Target, a bacterial HIT domain-containing protein: MVRLAEAADTDGPLLGHLMLVAQKMAAKLGLSNGFRLVINNGRHAGESVPHLHIHLLAGRPMQWPPG

Starting binder, a nanobody (VHH): EVQLVESGGGTVQPGGSLRLSCEVSGTINDPYIVGWDRQAPGKQRELVATITDDGVTDYADSVKGRFAISRDKDKNTVYLEMNNLKPEDTAVYYCDVYIYNRRTGILSHSWGQGTQVTVSS

Computed backbone of the complex, before any changes:
Amino acid sequence: MVRLAEAADTDGPLLGHLMLVAQKMAAKLGLSNGFRLVINNGRHAGESVPHLHIHLLAGRPMQWPPG
Amino acid sequence: EVQLVESGGGTVQPGGSLRLSCEVSGTINDPYIVGWDRQAPGKQRELVATITDDGVTDYADSVKGRFAISRDKDKNTVYLEMNNLKPEDTAVYYCDVYIYNRRTGILSHSWGQGTQVTVSS
Repeated sequence: MVRLAEAADTDGPLLGHLMLVAQKMAAKLGLSNGFRLVINNGRHAGESVPHLHIHLLAGRPMQWPPG
Repeated sequence: EVQLVESGGGTVQPGGSLRLSCEVSGTINDPYIVGWDRQAPGKQRELVATITDDGVTDYADSVKGRFAISRDKDKNTVYLEMNNLKPEDTAVYYCDVYIYNRRTGILSHSWGQGTQVTVSS
């Protein structure tokens, strides 16, 4: 999958599994103070590789709004 | 780069047992989780079991008590012991690895080719 915007409905189970594993990884890493998941879709979002990536950000207080 | 090779699939009668193996090639210095997925014809892919690099396991309700995931650190191999197999367990089983790169924050995913498990009389 190149990017989230190009996902087909048939990719739903894969995307769901990625979210569940991200949750398990956060638990394994002990991120009890919180974490943020980021998918960069498109140039203005900072997509640099044409392959779907999930960033799991944690370990520090994070700003709102993002960007 | 990490590569995964599944083996151990086959045909068994209901009530039978199989052990699937997933050999993980390469060295992983980051936190990781290994999982087994399955997909039956016409059905959605289902996450069956996971094991963390420090041995914590988790199972889908549909297989809890019948399947056991384990890891041999010395051989870089993850096993799925499947007992009391039922026709509804018939599927292609995929081994997956999820690696968290601490430097970039990227959670990456690799999977193998799949191995067929068929449960029929």

The site has a helical face, carrying target H17, L18, V21, M25 and L29 beside the lysines K24 and K28, and a strand running from target I54 to L56. Initially, the binder's CDR3 pairs with the strand and covers the hydrophobic face with help from CDR1. CDR2 meets the lysines, and the framework reaches target H17.

Numbering is sequential along each chain, not by an antibody scheme, and residues belong to the binder unless marked as the target's. All structures and binding effects here are computed predictions, not laboratory measurements. Each design modifies the reference, meaning the best design so far.

## Design 1

The mutations are Y to Q at position 32, Y to V at 98 and T to S at 104. Y98 rests on target L18 and V21, while Y32 and T104 only graze the target. Note: this combination is expected to weaken the complex. No reliable pose emerges, but valine may be too short to cover the helix.

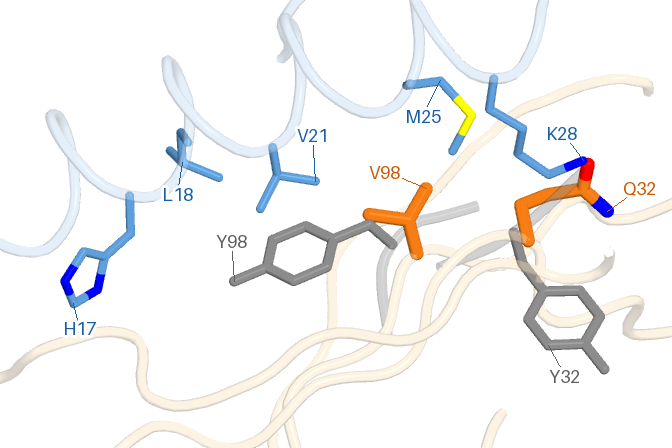
Y to V at 98 and Y to Q at 32, overlaid on the reference pose, with old side chains gray, new ones orange, and target L18, V21 and M25 blue. Throughout, dashed lines are the polar contacts of just the one model drawn; the description keeps to bonds found in a majority of the models.

## Design 2

This design changes Y to W at position 32, Y to N at 98 and Y to I at 100. Y100 lies against target M25, L29 and L56 and hydrogen-bonds to the L56 backbone. According to the prediction, the variant binds worse than the reference. I100 keeps the packing without the bond, and N98 loses target L18. Backbone bonds from R45 and L47 to target H17 give way to a bond from D96. Reduced hydrophobic cover is a plausible cause.

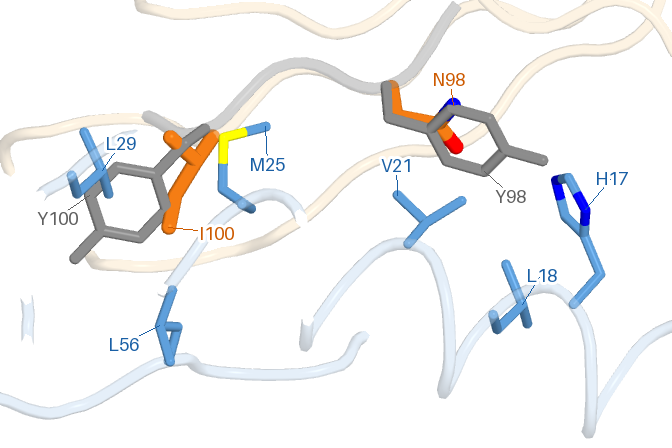
Y to I at 100 and Y to N at 98, with target L18, V21, M25 and L56.

## Design 3

T to G at position 52 removes a side chain that leans on target K28. Predicted affinity comes out about even with the reference, which stays. G52 hardly reaches the lysine, but I33 and D54 now contact it, perhaps compensating.

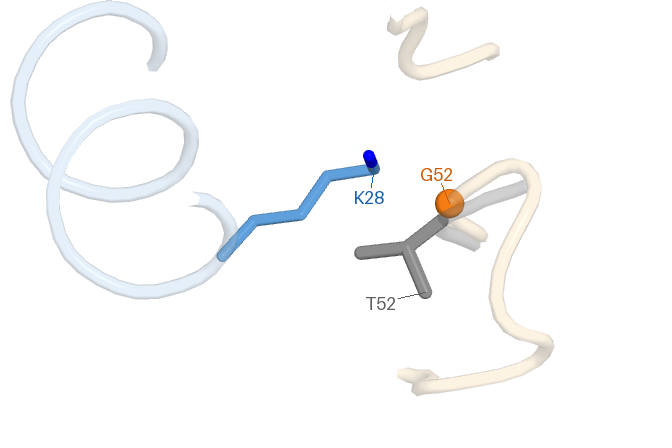
T to G at 52, with target K28.

## Design 4

I to R at position 33 replaces a residue seated against target K24 and M25. The computed binding call is a large loss. The pose is uncertain, but arginine likely spoils a nonpolar contact while bringing positive charge near the target lysines.

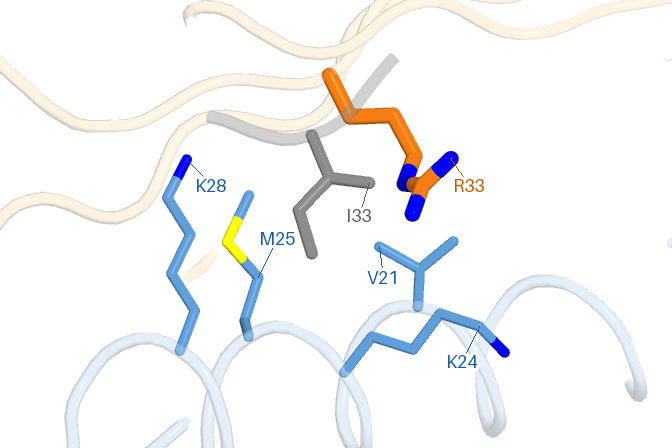
I to R at 33, with target V21, K24, M25 and K28.

## Design 5

The mutations are D to Q at position 54, Y to L at 100 and T to Q at 104. D54 and T104 skim target K28 and H55 respectively, whereas Y100 bridges helix and strand. In the model, the set probably impairs binding. No dependable pose results, and losing either the ring or the negative charge could contribute.

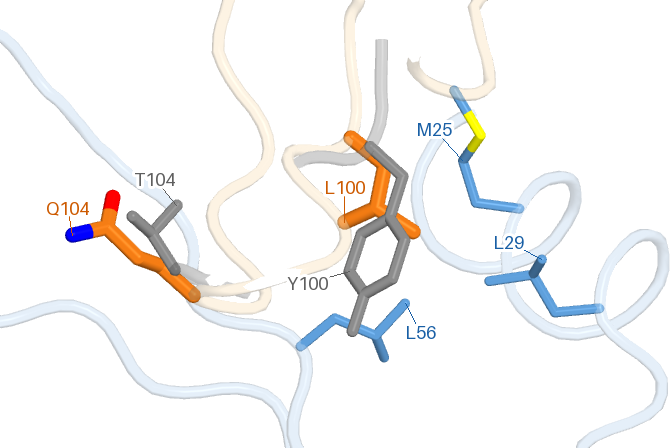
Y to L at 100 and T to Q at 104, with target M25, L29 and L56.

## Design 6

Y to W at position 32 now appears alone, where tyrosine brushes target M25 and K28. Note: this mutation is expected to leave the complex about as stable, and the reference stays. W32 is equally peripheral, though R45 loses its backbone bond to target H17. This points to positions 98 and 100 for the setback in design 2.

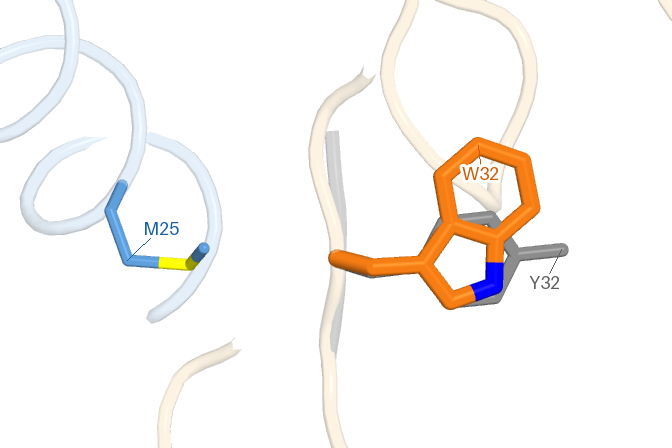
Y to W at 32, with target M25.

## Design 7

P to Y at position 31 accompanies Y to W at 32. P31 sits against target L29. The pair is predicted to bind worse than the reference and cannot be placed reliably. Since W32 alone is neutral, Y31 is the likely cause, perhaps through added bulk or lost loop rigidity.

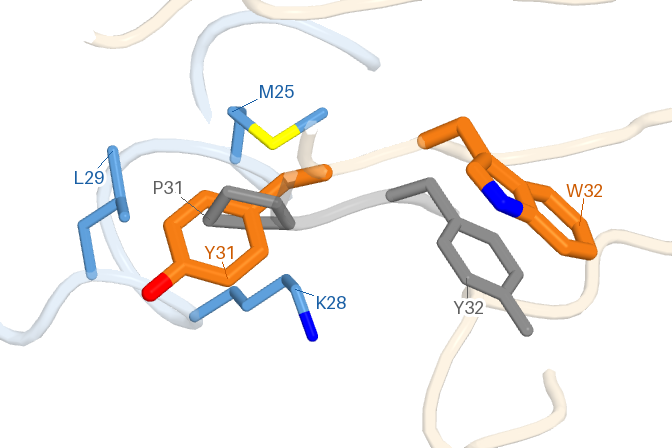
P to Y at 31 and Y to W at 32, with target M25, K28 and L29.

## Design 8

G to W at position 105 alters a residue whose backbone hydrogen-bonds to that of target L56. Modelled affinity comes out ahead, making this the reference. W105 keeps the bond and adds contact with target L57, probably burying nonpolar surface that glycine cannot reach.

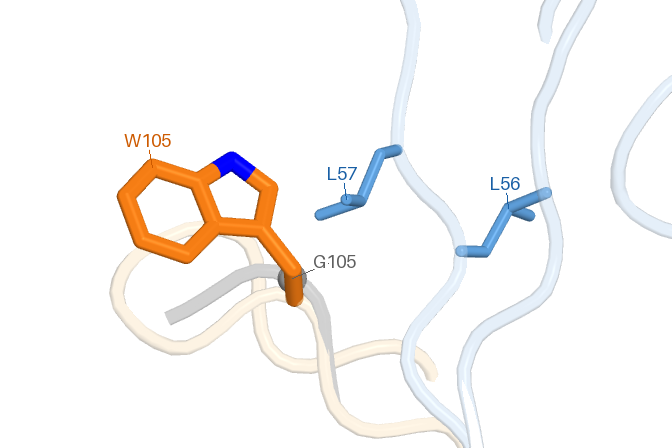
G to W at 105, with target L56 and L57.

## Design 9

The mutations are T to D at position 52 and H to P at 109, whose old residues contact target K28 and L18 respectively. The predicted effect is favorable, and both carry forward. Each keeps its partner, while D54 gains a salt bridge to target K28. I33 reaches target V21, R45 reaches target L14, and T50 eases off target K24. Added negative charge and a stiffer CDR3 may both help, but their shares are unknown.

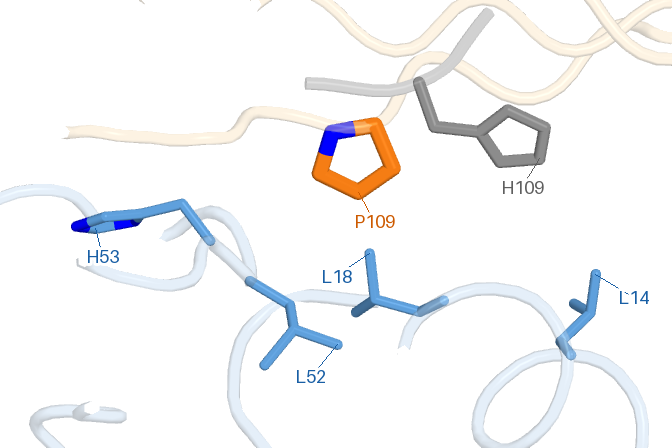
H to P at 109, with target L14, L18, L52 and H53.

## Design 10

This design changes D to N at position 53, D to R at 54 and I to F at 106. Both aspartates form salt bridges with target K28, and I106 lies on target H53 and H55. The computed call is a heavy loss, with no trustworthy pose. Turning an acidic patch positive beside a lysine is the likeliest explanation, although F106 may also crowd the strand.

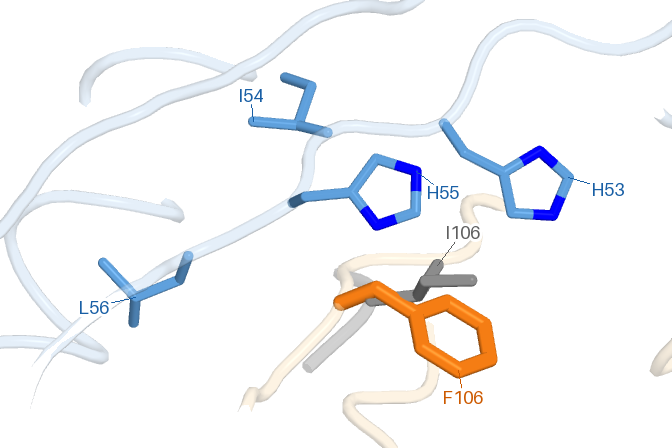
I to F at 106, with target H53 through L56.

## Design 11

R to E at position 103 reverses a charge that has no lasting target contact. By the model, it probably makes no difference to binding, and it is not kept. E103 also finds no partner, suggesting that charge matters little here.

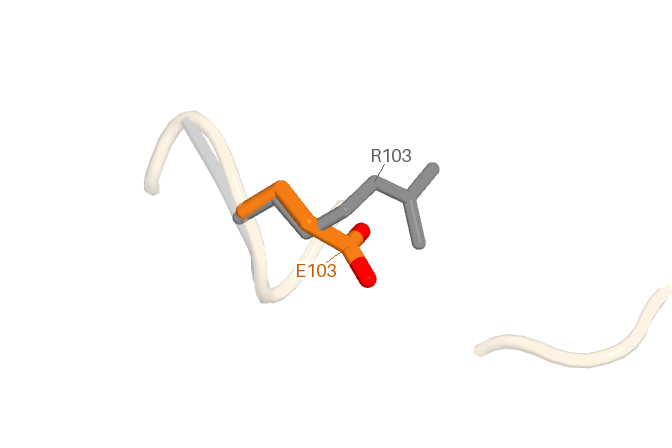
R to E at 103, with no target residue near enough to draw.

## Design 12

The mutations are T to K at position 50, L to T at 107 and S to G at 108. L107 contacts target A22 and pairs with the backbone of target I54, while T50 and S108 graze target K24 and H53 respectively. Note: the set is expected to weaken the complex greatly. The pose is unresolved, leaving lysine repulsion, lost packing and a looser backbone as candidate causes.

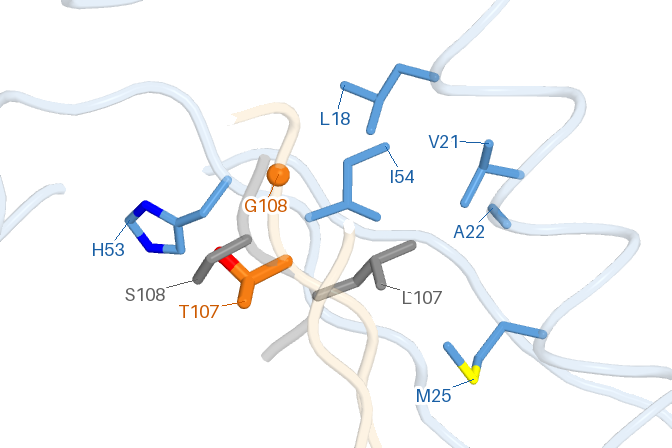
L to T at 107 and S to G at 108, overlaid on the reference pose, with target A22, H53 and I54.

## Design 13

This design changes Y to W at position 98, L to Y at 107 and S to R at 108. Y98 covers target L18 and V21, L107 meets target A22, and S108 is marginal. According to the prediction, the variant binds far worse than the reference. It has no convincing pose, possibly because larger rings overfill the space against the helix.

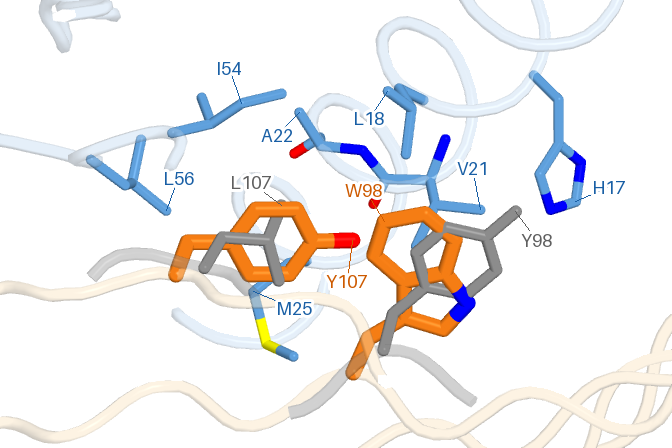
L to Y at 107 and Y to W at 98, with target L18, V21, A22 and I54.

## Design 14

The mutations are Y to R at position 32, D to A at 53 and L to A at 107. Y32 skims target K28, D53 forms a salt bridge with it, and L107 contacts target A22. Predicted affinity comes out far behind. No pose is reliable, but poorer charge matching and a cavity at 107 could each contribute.

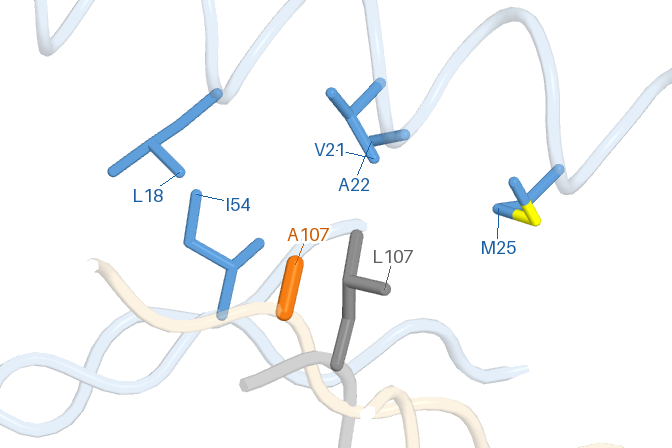
L to A at 107, with target L18, V21, A22 and I54.

## Design 15

This design changes Y to I at position 32, V to D at 56 and Y to F at 100. Y32 brushes target M25, V56 has no steady partner, and Y100 both packs and hydrogen-bonds at target L56. The modelled effect is favorable, and all three enter the reference.

F100 keeps the packing on target M25, L29 and L56, so the hydroxyl appears dispensable. I32 settles onto target M25, while D56 stays unengaged. Y98 gains a hydrogen bond and packing with target H17, and W105 reaches target L29. Meanwhile P31 leaves target L29, and I33 leaves target K24 and M25. Better overall packing is plausible, but no single mutation can be credited.

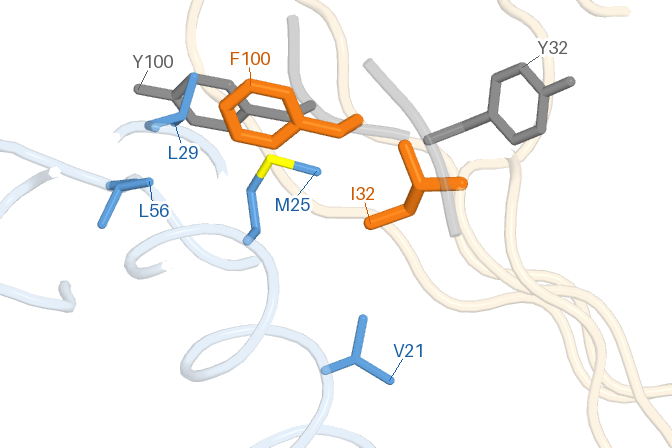
Y to F at 100 and Y to I at 32, with target M25, L29 and L56.

## Design 16

The mutations are D to T at position 52 and W to A at 105. D52 by now forms salt bridges with target K24 and K28, and W105 covers target L29, L31 and L56. The computed binding call is a large loss. T52 contacts target H17 instead, A105 retains only its bond and packing with target L56, and R102 sits near the like-charged target K28. Lost charge pairing and lost burial may both matter.

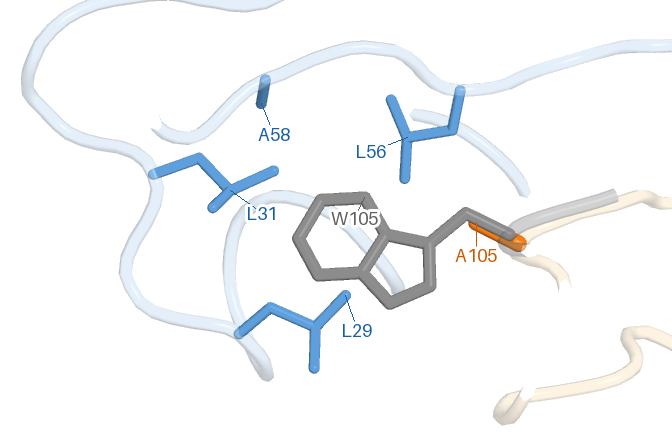
W to A at 105, with target L29, L31, L56 and A58.

## Design 17

I to V at position 106 accompanies L to F at 107. I106 rests on target H53 and H55, and L107 on target L18, V21 and A22. In the model, the pair probably impairs binding severely. V106 keeps its partners, and F107 keeps its backbone bond while trading target L18 for target M25 and L56. These contacts do not explain so large a drop.

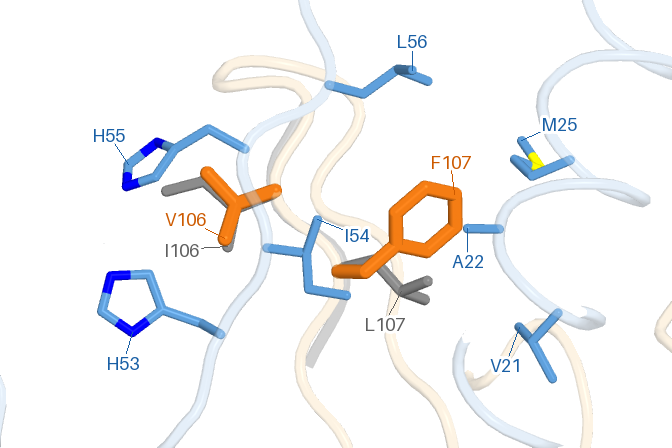
L to F at 107 and I to V at 106, with target V21, A22, M25, H53 and H55.

## Design 18

The mutations are I to F at position 106 and P to Y at 109. I106 contacts target H53 and H55, while P109 nestles against target L18 and L52 and bonds through its backbone to target H51. Note: the pair is expected to weaken the complex sharply. No clear pose forms, and either ring may be too bulky.

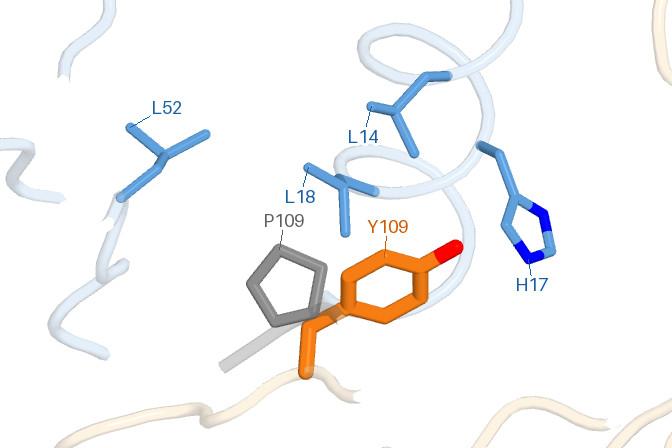
P to Y at 109, with target L14, H17, L18 and L52.

## What the predictions favor

The best design overall is design 15: EVQLVESGGGTVQPGGSLRLSCEVSGTINDPIIVGWDRQAPGKQRELVATIDDDGDTDYADSVKGRFAISRDKDKNTVYLEMNNLKPEDTAVYYCDVYIFNRRTWILSPSWGQGTQVTVSS

It carries I32, D52, D56, F100, W105 and P109, and is predicted to bind far better than the start, with a confidently modelled interface.

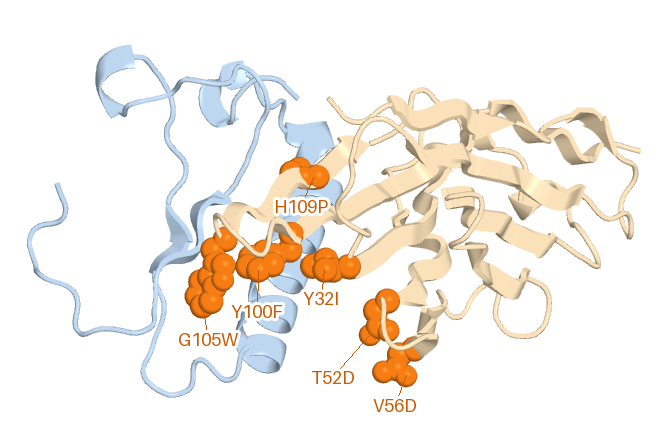
The final complex, with the target pale blue, the binder pale orange and the mutated side chains as orange spheres.

The predictions favor a CDR3 whose backbone pairs with target L56 and I54 through positions 105 and 107. Around that pairing they favor fitted hydrophobic side chains: tyrosine at 98, phenylalanine at 100, tryptophan at 105, isoleucine at 106, leucine at 107 and proline at 109. Nonpolar residues at 32 and 33 extend the helix cover, as do framework L47 and W111. Aspartates at 52 to 54 complement target K24 and K28. Of these preferences, only W105 and I33 are supported by single mutations.

The predictions argue against positive charge near the target lysines and against shrinking 98 or 105. Every design that replaces L107, or puts an aromatic ring at 106, fares far worse, though always alongside other mutations.